Substitutions in a minibinder against a Xenorhabdus inclusion body protein

A loop tyrosine, with acidic residues close by, marked one edge of the site on the target, an inclusion body protein from Xenorhabdus (possibly a single domain of it). Beside it lay strands bearing leucines and valines. All structures and binding effects described here were computed, and none was measured.

Target sequence: MADINMSIALDLKNIVALNSLSKNVSQTVKLNSRYVHLLALNDDDSFKDYSGKIATIPKAKVGDNANLVVVNYSEYDSVLSAVLIKYEVVNSRDSVDNIHVVSDSVKRLAIDDTVNMDNNEEFIDVQLYYWTSRIEKLNVTEKYNGLLKIYSGEDFLGYASFEQSIKYTG

Starting 73-residue minibinder: SWMVEFFRQMLKSFFRKHGFSEEEFSAFLASATRGDFSIADRFSAPLDPDERAIFRFALEQYLQFERVERRRQ

Co-folded model of the target and the binder:
Amino acid sequence: MADINMSIALDLKNIVALNSLSKNVSQTVKLNSRYVHLLALNDDDSFKDYSGKIATIPKAKVGDNANLVVVNYSEYDSVLSAVLIKYEVVNSRDSVDNIHVVSDSVKRLAIDDTVNMDNNEEFIDVQLYYWTSRIEKLNVTEKYNGLLKIYSGEDFLGYASFEQSIKYTG
Amino acid sequence: SWMVEFFRQMLKSFFRKHGFSEEEFSAFLASATRGDFSIADRFSAPLDPDERAIFRFALEQYLQFERVERRRQ
């Protein structure tokens, strides 16, 4: 059993600037795929960005864990963050089983130009979430829907959603 | 945690793509971890803007997760 690690990097700066986010979940904005970057390491340790594509993830085996973390795909010093509160398969084809969240409380160092170095580093409590599932079948494309809560610091800005298709190959 | 290694490998792939040695990459990481970004700035300055943004993003993520990892020990 091995871990297949992935990141969804969200272009939160442009998401917030170019969309009218709603705090009403029934009015969740569906994000254009250009703002959603599924990132994974390839066979040769090269980095791949599957934005707008089916993510074909090599060297997977049945029984491996597929791990996913959501991060901000912006320049330094952004106070924007996203929490993935739902991640589920659309029309299962038995590719993965037992999709569930793993939470871990972490302290995130906030770096901005207004922080006084004599007052020590400012810490923002961020509950680190990642999602995990077990790979049950290879070479099958599944589509996943994610539901996000978007924040500026501690200020909740609204909901957004994304789609991402993934295919695990051996 | 796996996030530290994930973003470390992303940064390493940037250095390898641009022909830098493992020693240069290690020196970069050590300096950045100490808060010295002189190597990072020199490496990223000639990159096109999109590539530079990705590199700086990866560095930010690595440092954030690395600090978390150190504090848990």
């Amino acid at each position: 059993m091995a871990d297949i690690n992935m990141s969804i990097a969200l272009d939160l700066k442009n998401i917030v600037a170019l969309n009218s986010l709603s705090k009403n979940v029934s009015q969740t904005v569906k994000l254009n795929s250009r703002y959603v970057h599924l990132l994974a390491l390839n066979d040769d340790d090269s980095f791949k960005d599957y934005s707008g594509k089916i993510a074909t993830i090599p060297k997977a085996k049945v029984g491996d864990n597929a791990n996913l973390v959501v991060v901000n795909y912006s320049e330094y010093d952004s106070v924007l963050s996203a929490v993935l509160i739902k991640y589920e398969v659309v029309n299962s084809r038995d590719s993965v089983d037992n999709i569930h969240v793993v939470s871990d409380s972490v302290k995130r160092l906030a770096i901005d130009d207004t922080v006084n170095m004599d007052n020590n580093e400012e810490f923002i409590d961020v509950q680190l979430y990642y999602w995990t599932s077990r790979i049950e079948k290879l070479n099958v494309t599944e589509k996943y829907n994610g539901l996000l809560k978007i924040y500026s610091g501690e200020d909740f800005l609204g909901y957004a959603s994304f789609e991402q298709s993934i295919k695990y190959t051996g | 945690s796996w996030m530290v290694e994930f973003f470390r490998q992303m940064l390493k792939s940037f250095f390898r793509k641009h022909g830098f040695s493992e020693e240069e990459f290690s020196a970069f990481l050590a300096s950045a971890t100490r808060g010295d970004f002189s190597i990072a700035d020199r490496f990223s300055a000639p990159l096109d803007p999109d590539e530079r943004a990705i590199f700086r993003f990866a560095l930010e993520q690595y440092l954030q997760f690395e600090r978390v990892e150190r504090r848990r020990q």

The binder met the site with its first and fourth helices. Each mutant was built on the incumbent, the best design up to that point.

The first mutant tried tryptophan in place of both Met10 and Arg56, with phenylalanine in place of Arg71; predicted binding dropped sharply. Met10 had rested on target Leu39 and Phe47, Arg56 on Tyr76, and Arg71 had paired with Glu121. No reliable pose emerged, and no single substitution could be blamed.

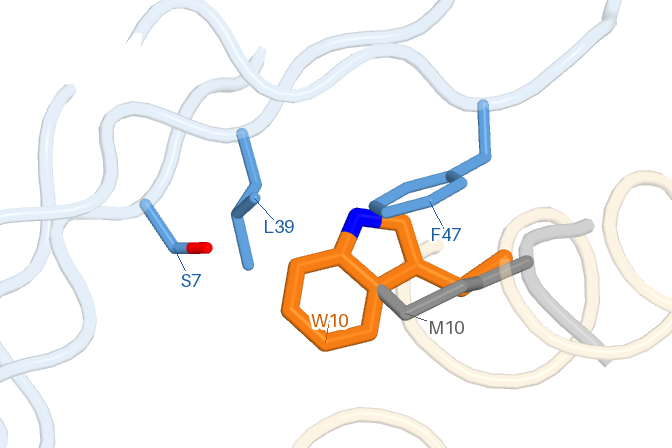
Tryptophan in place of Met10 near target Leu39 and Phe47, with the old side chain gray, the new one orange and target residues blue. Here and below, any dashes link polar atoms that lie close in one sampled model; the text counts only contacts that most of the models share.

Arginine in place of Ala53 meant a loss in modelled complex formation. Alanine had grazed target Glu75. Arginine lay against Tyr73, but in the binder's first helix Phe6 lost target Leu39 and Ala40, and Gln9 lost Leu41, which may have outweighed the new contact.

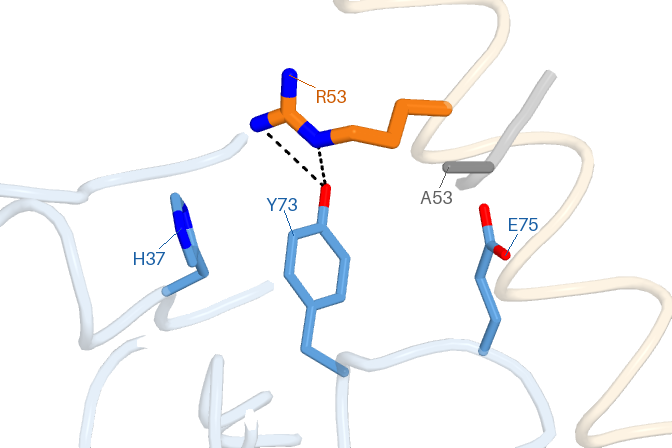
Arginine in place of Ala53, with target His37, Tyr73 and Glu75.

Relative to the incumbent, tryptophan in place of Phe6 made a far poorer predicted binder. Phenylalanine had nestled among target Asn5, Met6, Ser7, Leu39 and Ala40. The larger ring reached Phe47 but left Leu39 and Ala40, suggesting that it did not fit the same hollow.

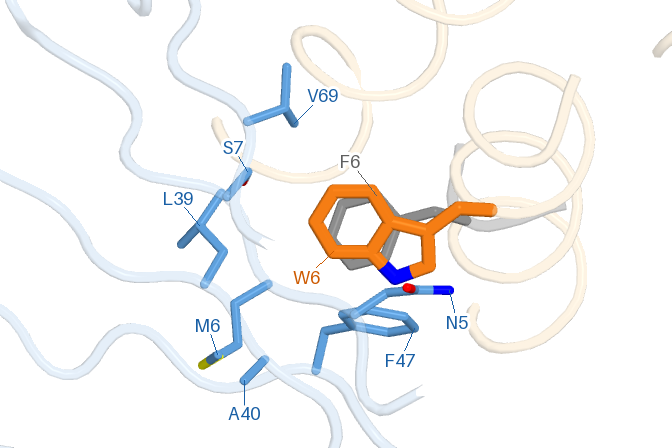
Tryptophan in place of Phe6, with target Ser7, Leu39, Ala40 and Phe47.

Lysine in place of Arg56 was tried with tyrosine in place of Phe57; binding dropped, per the model. Lysine gave up target Tyr76. Phe57 had covered target Ala9, Leu39, Val71, Asn72 and Tyr73, whereas tyrosine only brushed Tyr73 and Ser74. Either substitution could have been responsible.

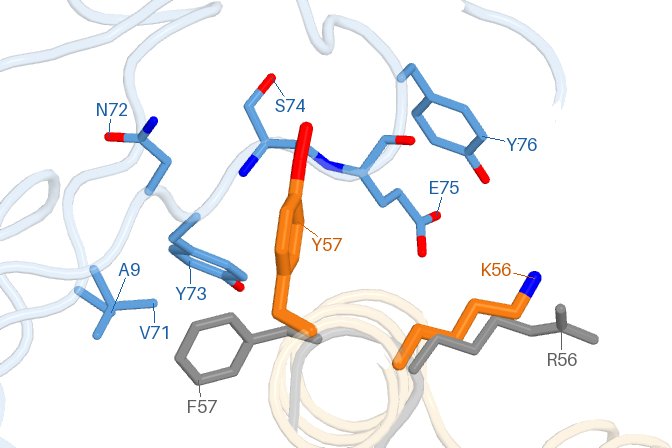
Lysine in place of Arg56 and tyrosine in place of Phe57, with target Val71, Tyr73 and Tyr76.

Arginine in place of Glu60 brought a predicted gain in complex formation and was carried forward. Glutamate had leaned on target Tyr76. Arginine donated hydrogen bonds to the backbone of Asn72, Tyr73 and Ser74, while binder Arg56 formed a salt bridge with Glu75. A positive donor plausibly suited this acidic loop better than another carboxylate.

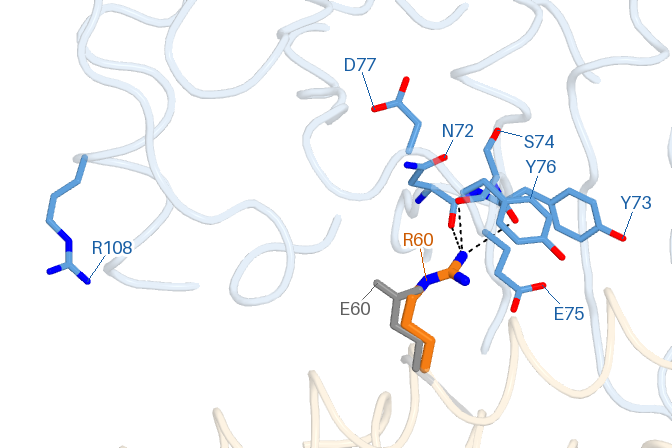
Arginine in place of Glu60, with target Asn72 through Asp77.

Tyrosine in place of Phe7, with tryptophan in place of Phe57, made a much poorer binder in the model. Tyr7 hydrogen-bonded to target Ser7, which phenylalanine had only skimmed. Trp57 kept the hydrophobic contacts and bonded to the target's Asn72 backbone, but binder Arg60 and Gln61 lost their bonds there, possibly through competition.

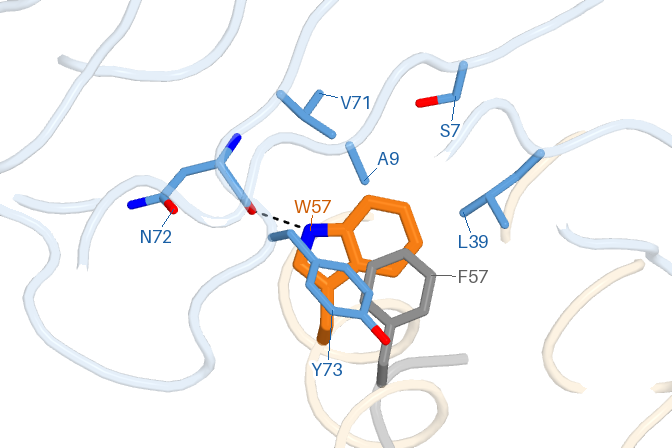
Tryptophan in place of Phe57, with target Leu39, Val71, Asn72 and Tyr73.

Serine was tried in place of Met3; modelled binding fell steeply. Methionine had lain across target Val69 and Tyr130. Serine, probably too short to cover Val69, only grazed Gln127 and Leu128, and the binder shifted on the target.

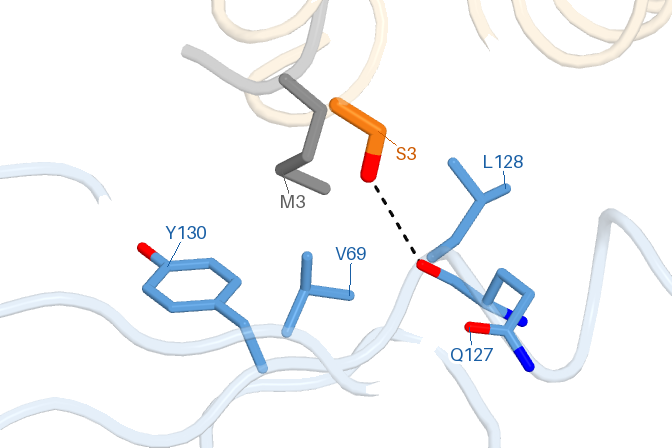
Serine in place of Met3, with target Val69, Leu128 and Tyr130.

Isoleucine in place of Phe6 meant a large predicted loss in complex formation. No dependable pose was found. A branched side chain presumably could not reproduce the flat ring's fit between target Ser7 and Leu39.

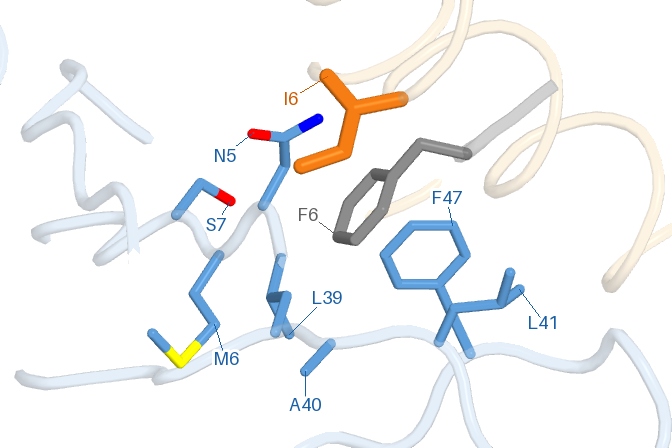
Isoleucine in place of Phe6, with target Ser7, Leu39 and Ala40.

Phenylalanine in place of Met3, isoleucine in place of Gln61 and glutamine in place of Phe65 together made a far poorer predicted binder. Phe3 kept target Val69 but traded Tyr130 for Val71 and Leu128. Positions 61 and 65, both formerly on Val71, lost stable contact, and the pose moved. The individual effects could not be separated.

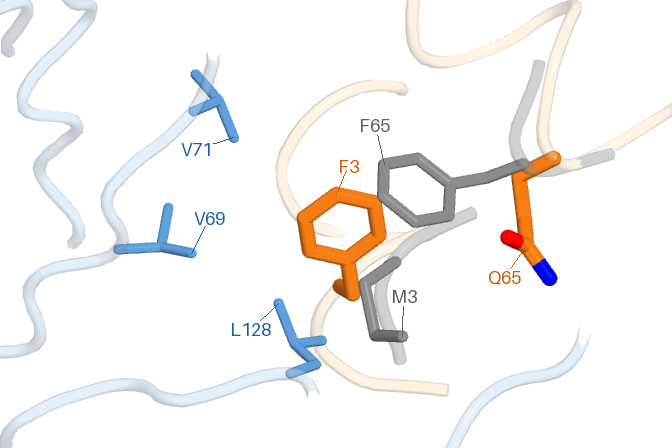
Phenylalanine in place of Met3 and glutamine in place of Phe65, with target Val69, Val71 and Leu128 and the old binder overlaid on the new pose.

Leucine was tried in place of Phe6; computed binding dropped sharply. Leucine kept target Asn5 and touched Phe47, but left Met6, Ser7 and Leu39 through Leu41 as the binder shifted. Hydrophobicity alone was apparently insufficient here.

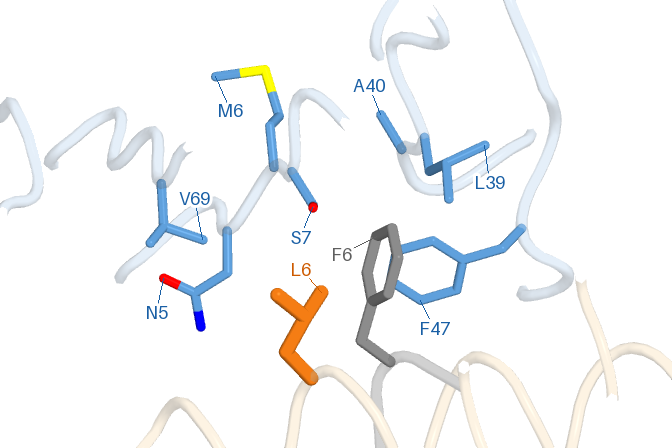
Leucine in place of Phe6, with target Asn5, Leu39 and Phe47.

Arginine in place of Ala53, with methionine in place of Ile54, gave a modelled gain in complex formation, and both were kept. Where alanine had made no lasting contact, Arg53 formed a salt bridge with target Asp11 and lay along Tyr73 and Glu75. Met54 touched the target more lightly than isoleucine, which had sat against Phe47 and Tyr73. Binder Arg60 paired with Asp77. Since Arg53 had fared worse alone, it may have needed Met54, Arg60 or both.

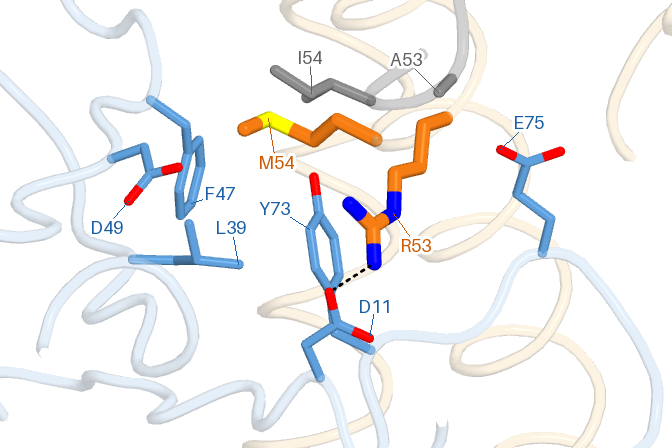
Arginine in place of Ala53 and methionine in place of Ile54, with target Asp11, Phe47, Tyr73 and Glu75.

Relative to this incumbent, tyrosine in place of Asp50 made a poorer predicted binder. Aspartate had skimmed target Tyr73, whereas tyrosine hydrogen-bonded to Asp49. Binder Arg60 exchanged bonds to Tyr76 and Asp77 for one to Asn72. These contacts did not clearly explain the loss.

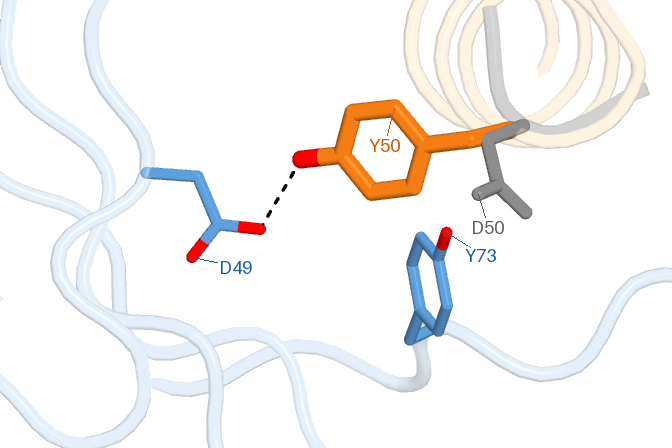
Tyrosine in place of Asp50, with target Asp49 and Tyr73.

Glutamate was tried in place of both Met3 and Arg67; binding held steady, per the model, and neither was kept. Glu3 lost target Leu128 and Tyr130 but, unlike serine, still reached Val69, perhaps through its longer stem. Position 67 had no stable contact before or after.

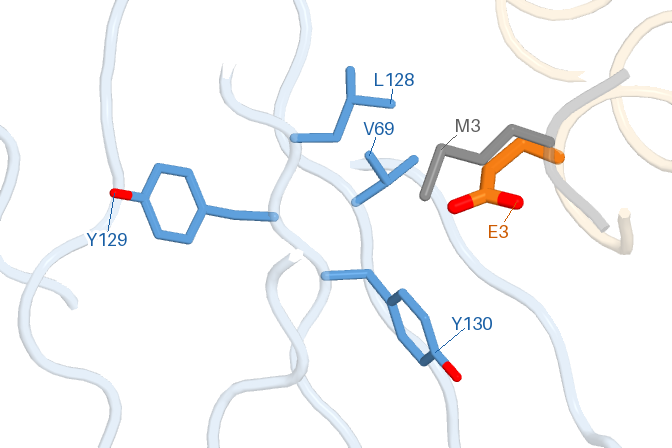
Glutamate in place of Met3, with target Val69, Leu128 and Tyr130.

Histidine in place of Arg56 made no appreciable difference to predicted complex formation, so arginine stayed. Both rested against target Glu75, with which binder Arg53 now formed a salt bridge. A full charge at position 56 seemed dispensable.

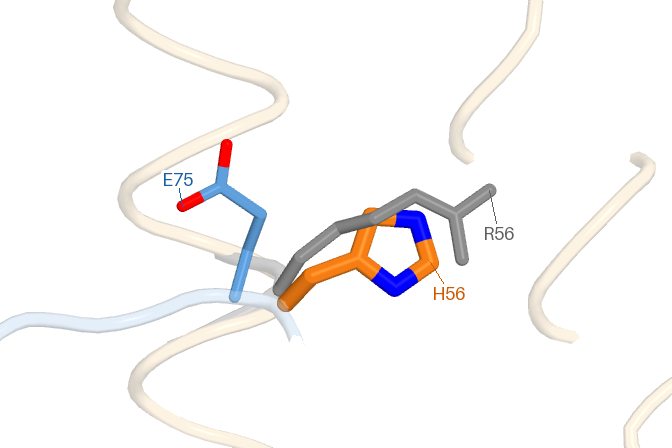
Histidine in place of Arg56, with target Glu75.

Leucine in place of Arg71 made a roughly equivalent binder in the model and was not retained. Arginine had only brushed target Phe123, and leucine settled against Arg108. This peripheral position appeared tolerant.

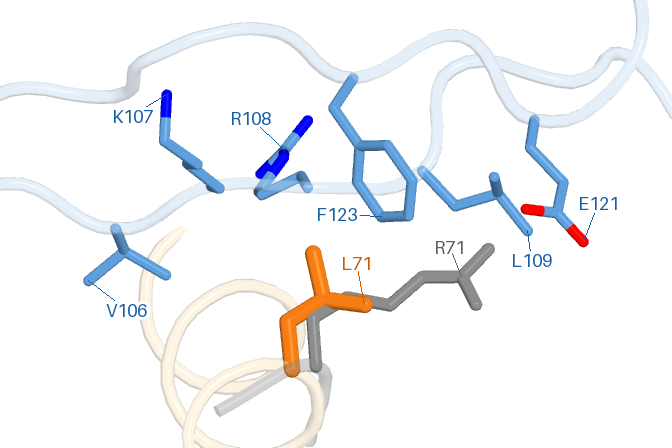
Leucine in place of Arg71, with target Arg108 and Phe123.

Aspartate in place of Ser13 was tried with tyrosine in place of Phe57; predicted binding fell steeply. Asp13 bonded to the backbone of target Phe47, which serine had grazed. Tyr57 kept the ring's contacts and bonded to target Ser7, while binder Phe65 lost Val71. Burying a hydroxyl, or placing a carboxylate near target Asp45, may have cost more than the new bonds returned.

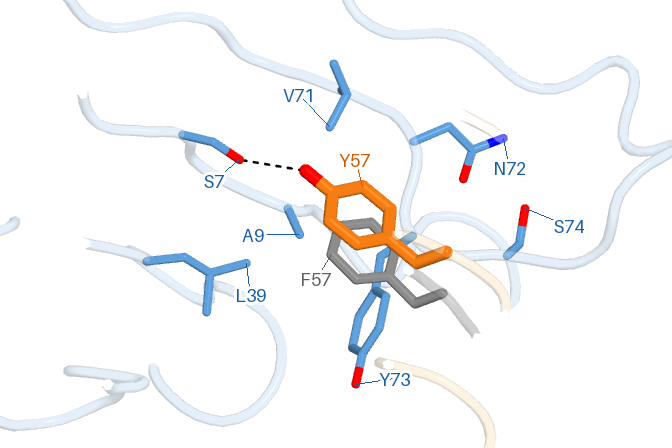
Tyrosine in place of Phe57, with target Ser7, Leu39, Val71 and Tyr73.

Isoleucine in place of Met10, glycine in place of Ala45 and tyrosine in place of Asp50 yielded a computed gain in complex formation and made the new incumbent. Ile10 kept target Phe47 but released Leu39. Position 45, in the binder's third helix, remained without stable target contact, and Tyr50 again bonded to target Asp49. Tyr50 alone had been unfavorable, so its companions presumably mattered, though the contacts did not show how.

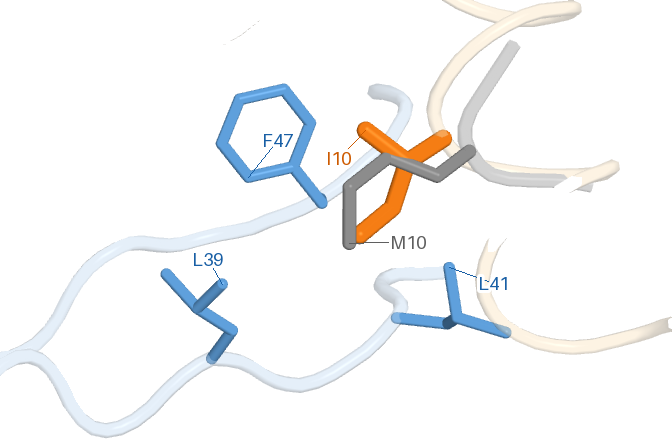
Isoleucine in place of Met10, with target Leu39, Leu41 and Phe47.

Lysine in place of Gln9, with isoleucine in place of Val68, made an about equivalent predicted binder, and the incumbent stood. Lys9 kept target Leu41 and added a salt bridge with Asp45, while Ile68 traded Val106 for Gln127. The new charge pair may have been too exposed to add much.

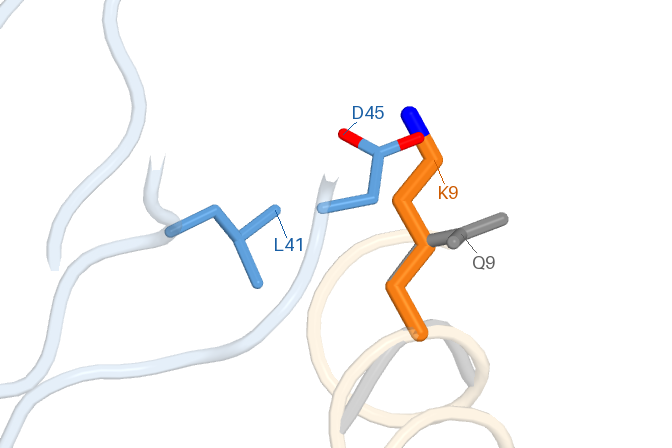
Lysine in place of Gln9, with target Leu41 and Asp45.

The best design overall carried Ile10, Gly45, Tyr50, Arg53, Met54 and Arg60. It was predicted to bind far better than the starting design, with a confidently modelled interface.

Final sequence: SWMVEFFRQILKSFFRKHGFSEEEFSAFLASATRGDFSIADRFSGPLDPYERRMFRFALRQYLQFERVERRRQ

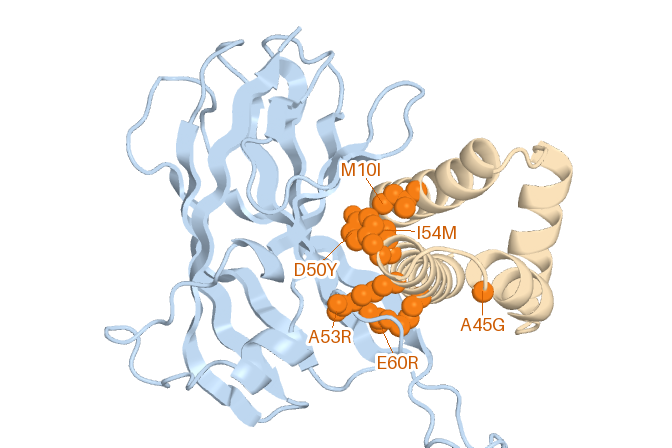
The whole final complex, with the target pale blue, the binder pale orange and the side chains that differ from the start as orange spheres.

For this target, the predictions favored a hydrophobic center with positive side chains along the acidic loop. Binder position 6 wanted phenylalanine between target Ser7 and Leu39, where tryptophan, isoleucine and leucine all fared badly. Phenylalanine also looked safest at position 57, over target Ala9, Leu39 and Val71, although tyrosine and tryptophan were never tested alone. Position 3 appeared to need enough length to reach target Val69. Binder Trp2, never varied, lay against target Val69 and Tyr130, and binder Gln61 and Phe65 covered Val71.

At the loop, the predictions favored arginine over glutamate at binder position 60, bonding to the target backbone. Arg53, facing target Asp11, was favored only alongside Met54 and Arg60, and Tyr50 only alongside Ile10 and Gly45. Binder positions 56 and 71 allowed some latitude. The modelled results argued against shrinking position 3 to serine or reshaping the central rings, even for an extra hydrogen bond.